# Side-chain swaps in a minibinder against a DUF4926 protein

A tryptophan on a strand is the most distinctive residue of this site on a DUF4926 domain-containing protein from Coriobacteriia. The site also includes a phenylalanine, several valines and an aspartate-rich loop. The binder is a helical minibinder of 93 residues.

Target sequence, possibly one domain of the protein: MKPKLFSVVRLKDGIVGTVVDIWKGGEAYEFEPDDHSDLDDGAPLTYAISPKDIAEIIWSADRMAD

Starting binder: SKEEEVKKLLKNLKEIVKKYLPDEPDLNDFVDGFVDDDDEDYEELLKEFNELAFKVEERLKENEGDPEKRSILHKVFKIIAKLAYLVIEILAQ

This is the structural model for those sequences.
Amino acid sequence: MKPKLFSVVRLKDGIVGTVVDIWKGGEAYEFEPDDHSDLDDGAPLTYAISPKDIAEIIWSADRMAD
Amino acid sequence: SKEEEVKKLLKNLKEIVKKYLPDEPDLNDFVDGFVDDDDEDYEELLKEFNELAFKVEERLKENEGDPEKRSILHKVFKIIAKLAYLVIEILAQ
């Protein structure tokens, strides 16, 4: 899986979130989980994932079909 | 509710673009033209979010040497992504 910057993805463990950085041409990604709650005072919960951790791309920032 | 979160994030998005990107009239005009929260036309909103994301991506490419503006554009993009996911979930109900 090679998501674009700011794509919304689902990980293989079921967590949904946003790709907020791309490293080394897609060898790793910085991922920000999105839990639907109010995000005030929440931790800036980003962590590194690999492309193998991604199960699907839910939404991409270009004009791709739904 | 998800619908109320969409309304809040839309207002927040409009305010951020107006306040921090006043030099981007095309972005401001586009965001001001979004269907209002009362219309509940979520399919149209998702199309508008996709187009706004494209416009923001182009500004990121144009402003590689301006880290302050890039930081603002990244925040706008994160809000767009949150809105898009909320709307996708509403449409899937």

Every structure here comes from a model, and every effect on binding is predicted from those structures rather than measured. Each variant is built on the running best and compared with it. Swapped residues always belong to the binder.

## Tyrosine 85 to leucine

Tyr85, on helix 4, rests on the target's Val8, Val16 and Ile58. What happens with the smaller leucine there?

Predicted affinity decreases sharply. The model cannot place this variant with confidence, so its contacts offer no explanation and the result says little about leucine itself. The starting design remains the running best.

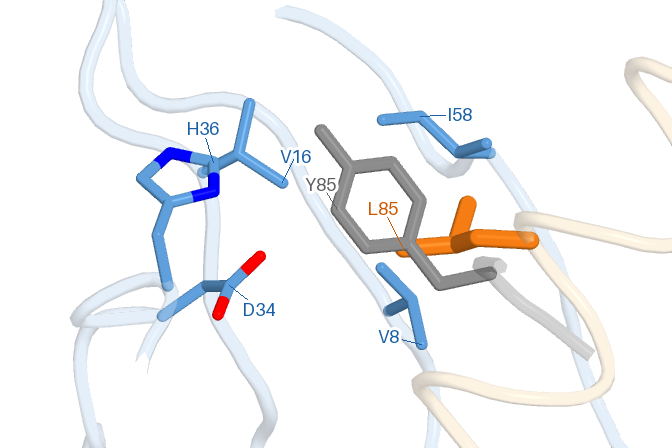
Tyrosine 85 to leucine near Val8, Val16 and Ile58, with the old side chain gray, the new one orange and target residues blue. In every panel, a dashed line is a polar contact in that particular model; the description keeps to bonds found in a majority of the models.

## Phenylalanine 54 to leucine

Phe54, on helix 3, has no lasting contact with the target. How does leucine compare?

Predicted affinity hardly moves, and the swap is set aside. Leu54 reaches the target's Ala61 while the binder's Ala53 loses it, perhaps an even trade.

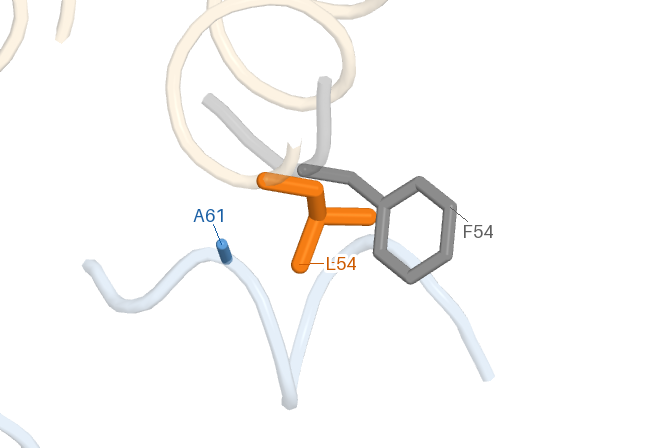
Phenylalanine 54 to leucine, beside the target's Ala61.

## Phenylalanine 77 to methionine

Phe77, on helix 4, lies against the target's Phe6, Trp59 and Ala61. What does a flexible methionine do in its place?

Predicted affinity increases, making this the running best. Met77 keeps only Phe6, so the contacts do not explain the gain. A pliable chain may simply settle there more easily than a rigid ring.

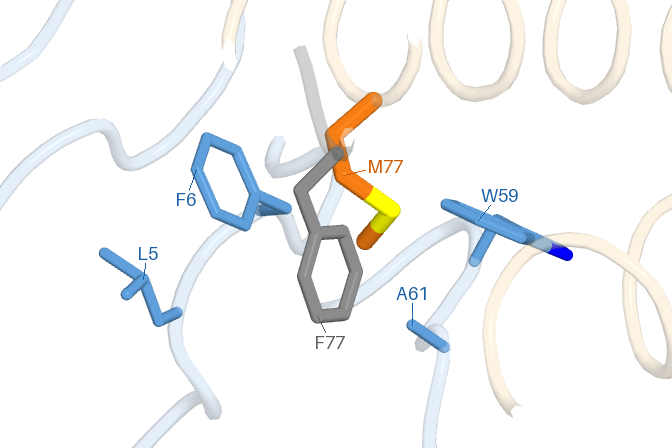
Phenylalanine 77 to methionine, with the target's Phe6, Trp59 and Ala61.

## Glutamate 51 to aspartate, alanine 53 to isoleucine

On helix 3, Glu51 makes no steady contact, while Ala53 touches the target's Trp59 and Ala61. How do a shorter acid and a bulkier hydrophobe fare?

The pair decreases predicted affinity and is dropped. Asp51 stays clear of the target, and Ile53 keeps only Ala61. The binder gains contacts at Ala61 and Asp62, but its Asn50, Ile80 and Ala81 all lose Trp59. Isoleucine may push the helices off the tryptophan, though neither swap is tested alone.

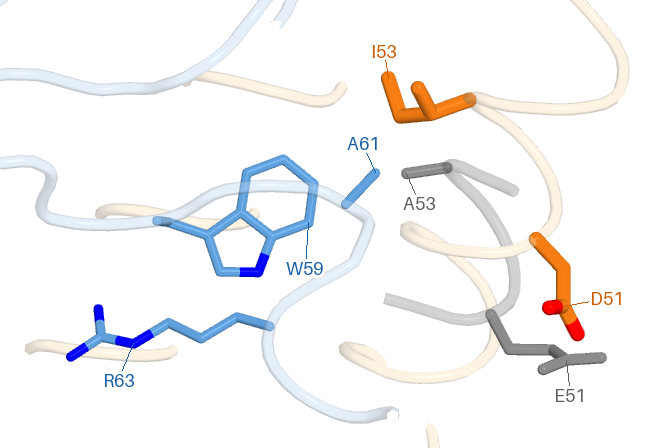
Alanine 53 to isoleucine and glutamate 51 to aspartate, with the target's Trp59, Ala61 and Arg63.

## Tyrosine 85 to leucine, with Met77 present

Tyr85 now touches the target's Val8, Val16, Asp34 and Ile58. What does leucine do in this background?

Predicted affinity is essentially unchanged, and tyrosine stays. Leu85 keeps everything but Ile58, so a nonpolar chain seems able to cover the valines without a ring. The same swap can evidently fare differently in different backgrounds.

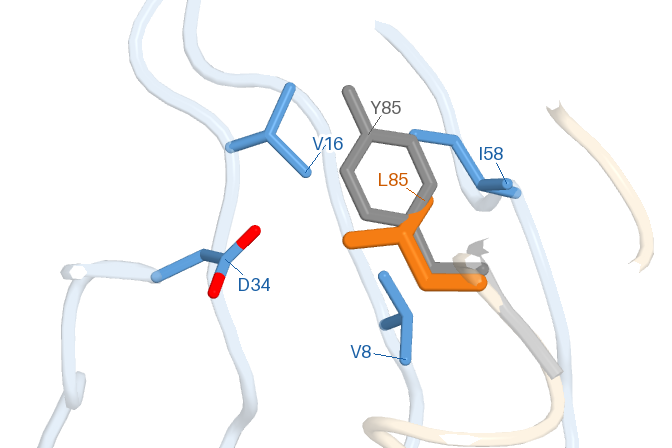
Tyrosine 85 to leucine, with the target's Val8, Val16, Asp34 and Ile58.

## Phenylalanine 54 to leucine, lysine 78 to arginine

Phe54 now leans on the target's Arg63. Lys78, on helix 4, touches the target's Val20 and forms a salt bridge with Glu32. What follows from leucine at 54 and arginine at 78?

Predicted affinity increases, and both swaps carry forward. Leu54 meets Asp62. Arg78 keeps the lysine's contacts and adds Phe6 and Pro44, while the binder's Lys75, Ile79 and Ala81 reach Asp40, Leu39 and Thr18, respectively. Arginine's broad, flat tip suits an acid bordered by nonpolar residues. It is the likelier contributor, since Leu54 alone was neutral in an earlier background.

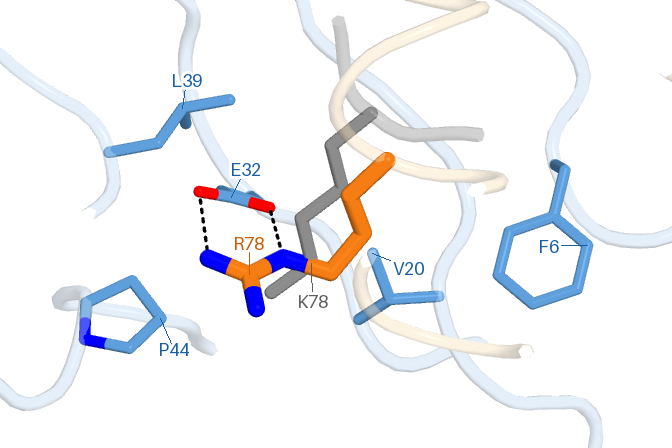
Lysine 78 to arginine, among the target's Phe6, Val20, Glu32 and Pro44.

## Isoleucine 16 to tyrosine, leucine 54 to isoleucine

Ile16, on helix 1, has no regular target partner, and Leu54 touches the target's Asp62. Do tyrosine at 16 and isoleucine at 54 make a difference?

Predicted affinity stays about level, so neither is kept. Tyr16 finds no partner, Ile54 only grazes Ala61, and the binder's Arg78 loses Phe6. Position 54 appears tolerant of different hydrophobic shapes.

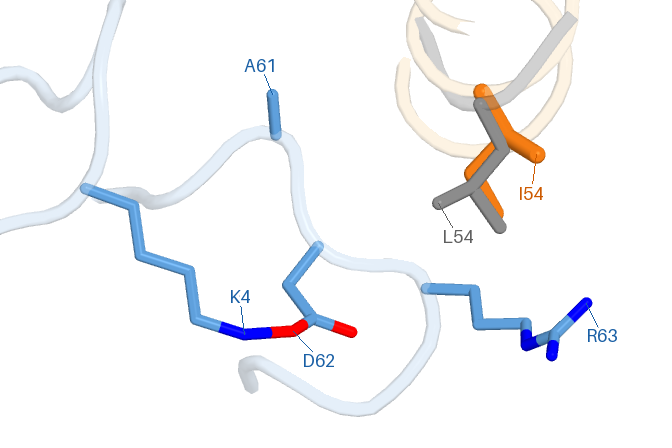
Leucine 54 to isoleucine, near the target's Ala61, Asp62 and Arg63.

## Lysine 82 to arginine

Lys82, on helix 4, forms a salt bridge with the target's Asp34, hydrogen-bonds to the Asp35 backbone and touches Leu39. How does arginine compare?

This swap increases predicted affinity and joins the running best. Arg82 forms salt bridges with Glu32, Asp34 and Asp35, hydrogen-bonds to Ser37 and keeps Leu39. Its guanidinium group can donate hydrogen bonds in several directions, which probably suits clustered acids better than lysine's compact tip. The gain comes even though the binder's Lys75 loses its salt bridge to Asp40.

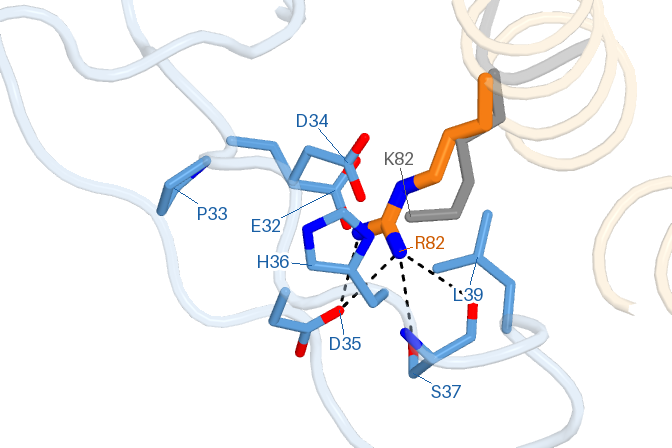
Lysine 82 to arginine, with the target's Glu32, Asp34, Asp35, Ser37 and Leu39.

## Phenylalanine 30 to isoleucine, histidine 74 to arginine

Phe30, on helix 2, lacks steady target contacts, and His74, on helix 4, sits against the target's Phe6. What comes of isoleucine at 30 and arginine at 74?

Predicted affinity increases, and both are kept. Ile30 stays off the target. Arg74 holds Phe6 and adds a hydrogen bond to the Val20 backbone, while the binder's Glu57 pairs with Lys4 and helix 1 loses some loop contacts. Arginine's reach is a plausible cause, but an effect of Ile30 within the binder cannot be excluded.

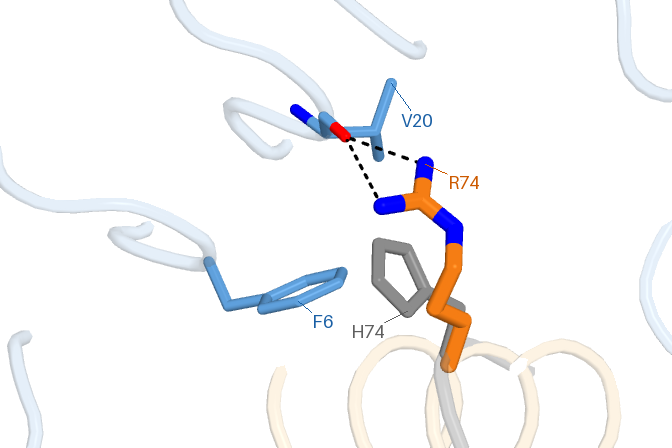
Histidine 74 to arginine, beside the target's Phe6 and Val20.

## Glutamate 5 to methionine

Glu5, on helix 1, hydrogen-bonds to the target's His36. What if it becomes a nonpolar methionine?

There is no clear change in predicted affinity, and Glu5 stays. Met5 trades the hydrogen bond for contact with Ser37 and Asp38, suggesting that the bond is replaceable.

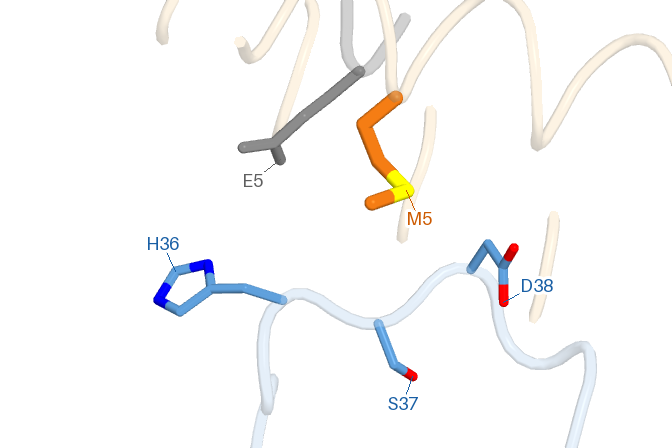
Glutamate 5 to methionine, near the target's His36, Ser37 and Asp38.

## Arginine 78 to alanine

Arg78 lies along the target's Val20, Leu39 and Pro44 and forms a salt bridge with Glu32. What does trimming it to alanine do?

Predicted affinity decreases steeply, so Arg78 stays. Ala78 merely brushes Phe6, and the binder's Lys75 and Ile79 both lose Leu39. Removing the charge and the long chain together probably loosens the hold on this loop.

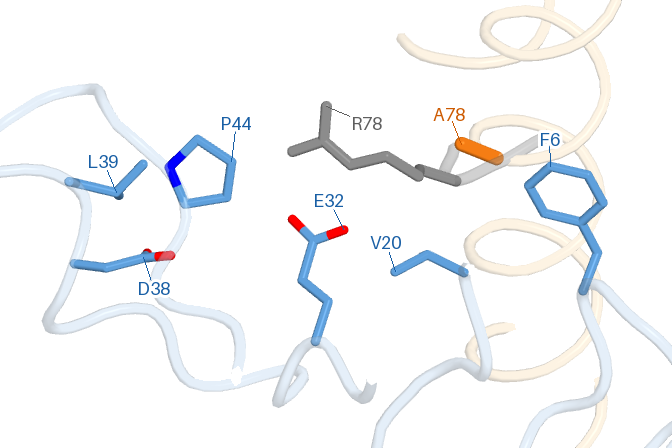
Arginine 78 to alanine, with the target's Val20, Glu32, Leu39 and Pro44.

## Asparagine 50 to phenylalanine, arginine 74 to tyrosine

Asn50, on helix 3, touches the target's Ala61 and Asp62 and hydrogen-bonds to the Asp62 backbone. Arg74 touches Phe6 and bonds to the Val20 backbone. How do phenylalanine at 50 and tyrosine at 74 fare?

A large decrease in predicted affinity rules the pair out. Both rings keep the packing partners, but both backbone hydrogen bonds disappear. Those polar links may matter, though the loss cannot be divided between the swaps.

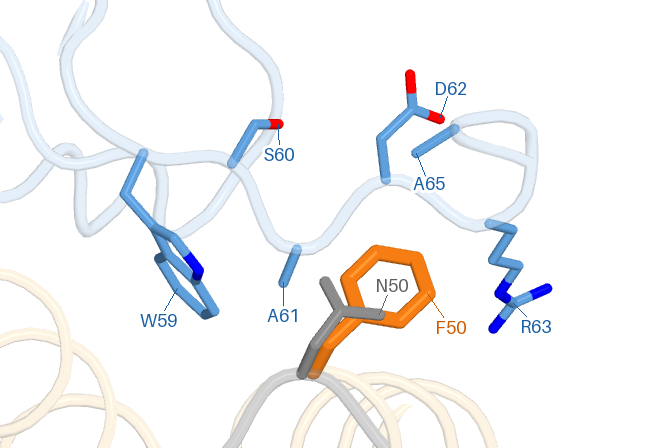
Asparagine 50 to phenylalanine, near the target's Trp59, Ala61 and Asp62.

## Arginine 78 to tyrosine

What happens if a bulky, uncharged tyrosine takes Arg78's place among the target's Val20, Glu32, Leu39 and Pro44?

Predicted affinity decreases greatly, and the running best stands. Tyr78 touches Thr18 and Glu32 but cannot form a salt bridge, and the binder's Arg82 loses its own bridge to Glu32. Taken with the alanine variant, this suggests a need for a long, positive chain rather than bulk alone.

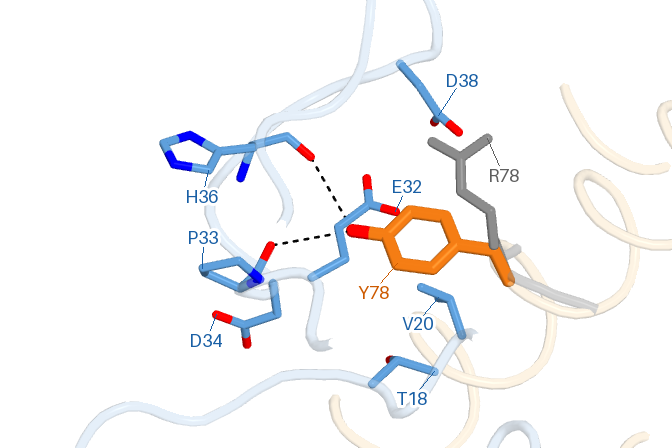
Arginine 78 to tyrosine, with the target's Thr18, Val20 and Glu32.

## Methionine 77 to phenylalanine, arginine 82 to lysine

Met77 touches the target's Phe6, and Arg82 engages Glu32, Asp34, Asp35 and Leu39. What does restoring the original phenylalanine and lysine do?

Predicted affinity decreases by a wide margin, so neither reversal is kept. Phe77 still touches Phe6, but Lys82 holds only Asp34 and Leu39. The lost salt bridges are the visible difference, yet each forward swap helped alone, so both reversals may contribute.

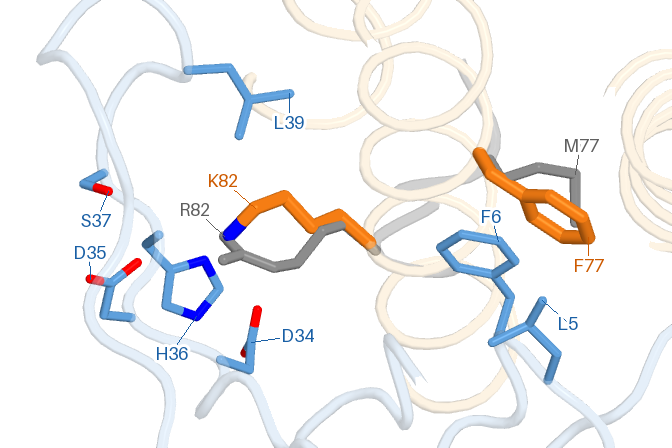
Arginine 82 to lysine and methionine 77 to phenylalanine, with the target's Phe6, Asp34, Asp35 and Leu39.

## Alanine 84 to methionine

Ala84, on helix 4, sits against the target's Trp59. How does a longer methionine compare?

Predicted affinity holds roughly steady, and alanine remains. Met84 touches Trp59, but the binder's Ile80 and Ile88 lose it, while helix 1 gains loop contacts. The longer chain seems to displace its neighbors rather than add to them.

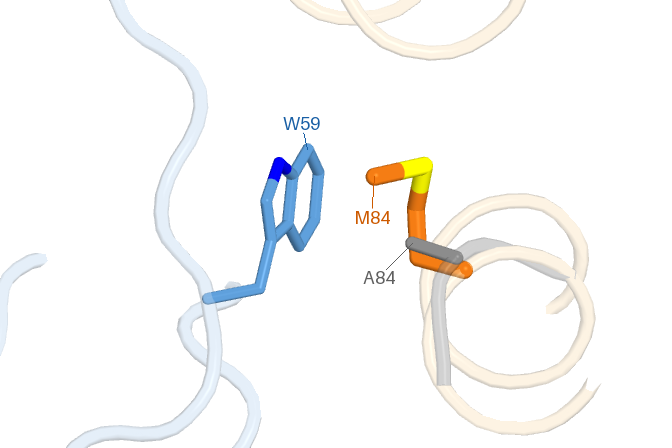
Alanine 84 to methionine, against the target's Trp59.

## Glutamate 40 to isoleucine, leucine 46 to methionine

Glu40, in a loop, has no steady target contact, and Leu46, on helix 3, just skims the target's Trp59. What changes with isoleucine at 40 and methionine at 46?

Predicted affinity is much the same, and both are set aside. Neither new residue gets a better hold on the target, and gains and losses elsewhere may cancel.

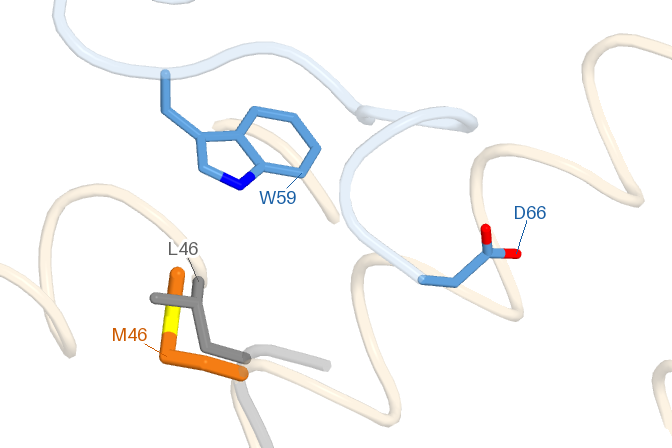
Leucine 46 to methionine, with the target's Trp59 and Asp66.

## Arginine 82 to tyrosine, isoleucine 88 to valine

Arg82 pairs with the target's Glu32, Asp34 and Asp35 and touches Leu39. Ile88, on helix 4, covers the target's Ile58 and Trp59. How do tyrosine at 82 and valine at 88 fare?

The pair decreases predicted affinity heavily and is discarded. Tyr82 rests on Asp34 and His36 without salt bridges, and the shorter Val88 scarcely reaches Ile58. Lost charge pairing and lost hydrophobic cover could each be responsible.

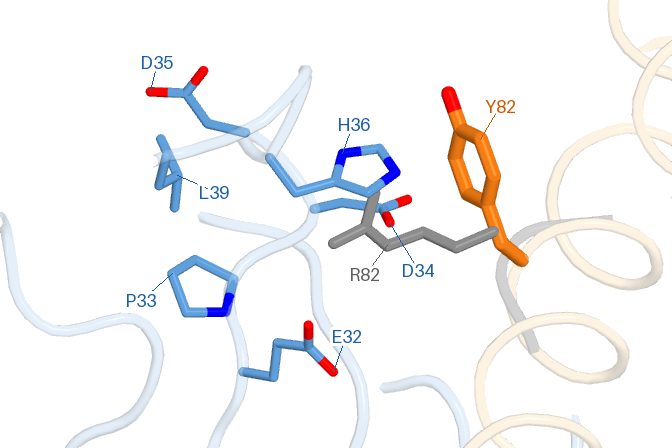
Arginine 82 to tyrosine, with the target's Glu32, Asp34, Asp35 and His36.

## Glutamate 57 to tyrosine, leucine 60 to phenylalanine

On helix 3, Glu57 forms a salt bridge with the target's Lys4, and Leu60 grazes Phe6. What do tyrosine at 57 and phenylalanine at 60 bring?

Predicted affinity decreases markedly, and neither is kept. Both rings lie on Leu5 and Phe6, but the Lys4 bridge is gone, and the binder's Arg78 loses Pro44 and its Ala81 loses Thr18. The lost charge, or bulk that shifts helix 4, may outweigh the new packing.

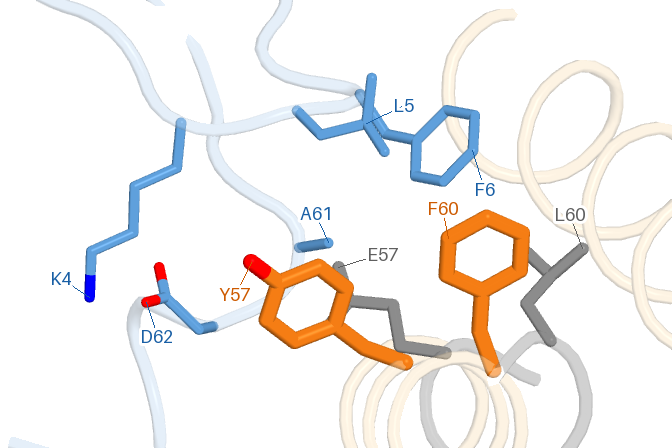
Glutamate 57 to tyrosine and leucine 60 to phenylalanine, near the target's Lys4, Leu5 and Phe6.

## The overall best design

The overall best carries Ile30, Leu54, Arg74, Met77, Arg78 and Arg82. Its predicted affinity is far higher than the starting design's, and its interface is modelled with confidence.

Final binder: SKEEEVKKLLKNLKEIVKKYLPDEPDLNDIVDGFVDDDDEDYEELLKEFNELALKVEERLKENEGDPEKRSILRKVMRIIARLAYLVIEILAQ

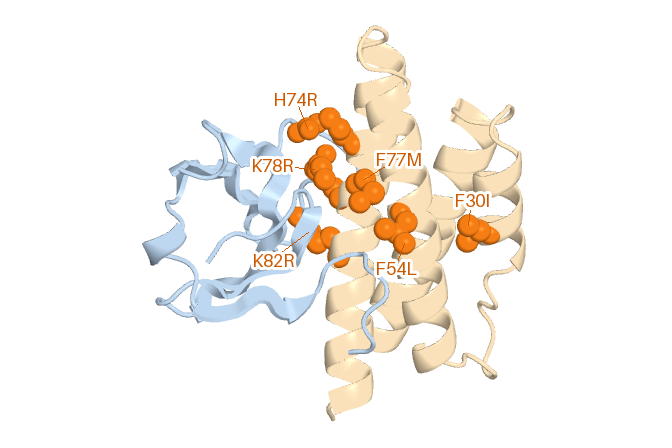
The final complex, with the target pale blue, the binder pale orange and side chains that differ from the start as orange spheres.

## What does this target want from a binder?

The predictions favor a helix 4 that combines long positive side chains with hydrophobic packing. Arginine at binder position 78 pairs with the target's Glu32 while lying on Val20, Leu39 and Pro44, and arginine at 82 engages Glu32, Asp34 and Asp35. At the target's Phe6, they favor methionine at 77 and, less certainly, arginine at 74.

The target's Trp59 is covered by the binder's Ala53, Ile80, Ala84 and Ile88, and more bulk at 53 or 84 brings no predicted gain. Tyrosine at 85 covers Val8, Val16 and Ile58, with leucine an uncertain substitute. On helix 3, the predictions lean toward keeping Asn50 for the Asp62 backbone and Glu57 for Lys4, although each is changed only within a pair.

They argue most clearly against alanine or tyrosine at 78. More broadly, every variant that puts an aromatic ring in place of a side chain making a salt bridge or backbone hydrogen bond shows a large decrease in predicted affinity.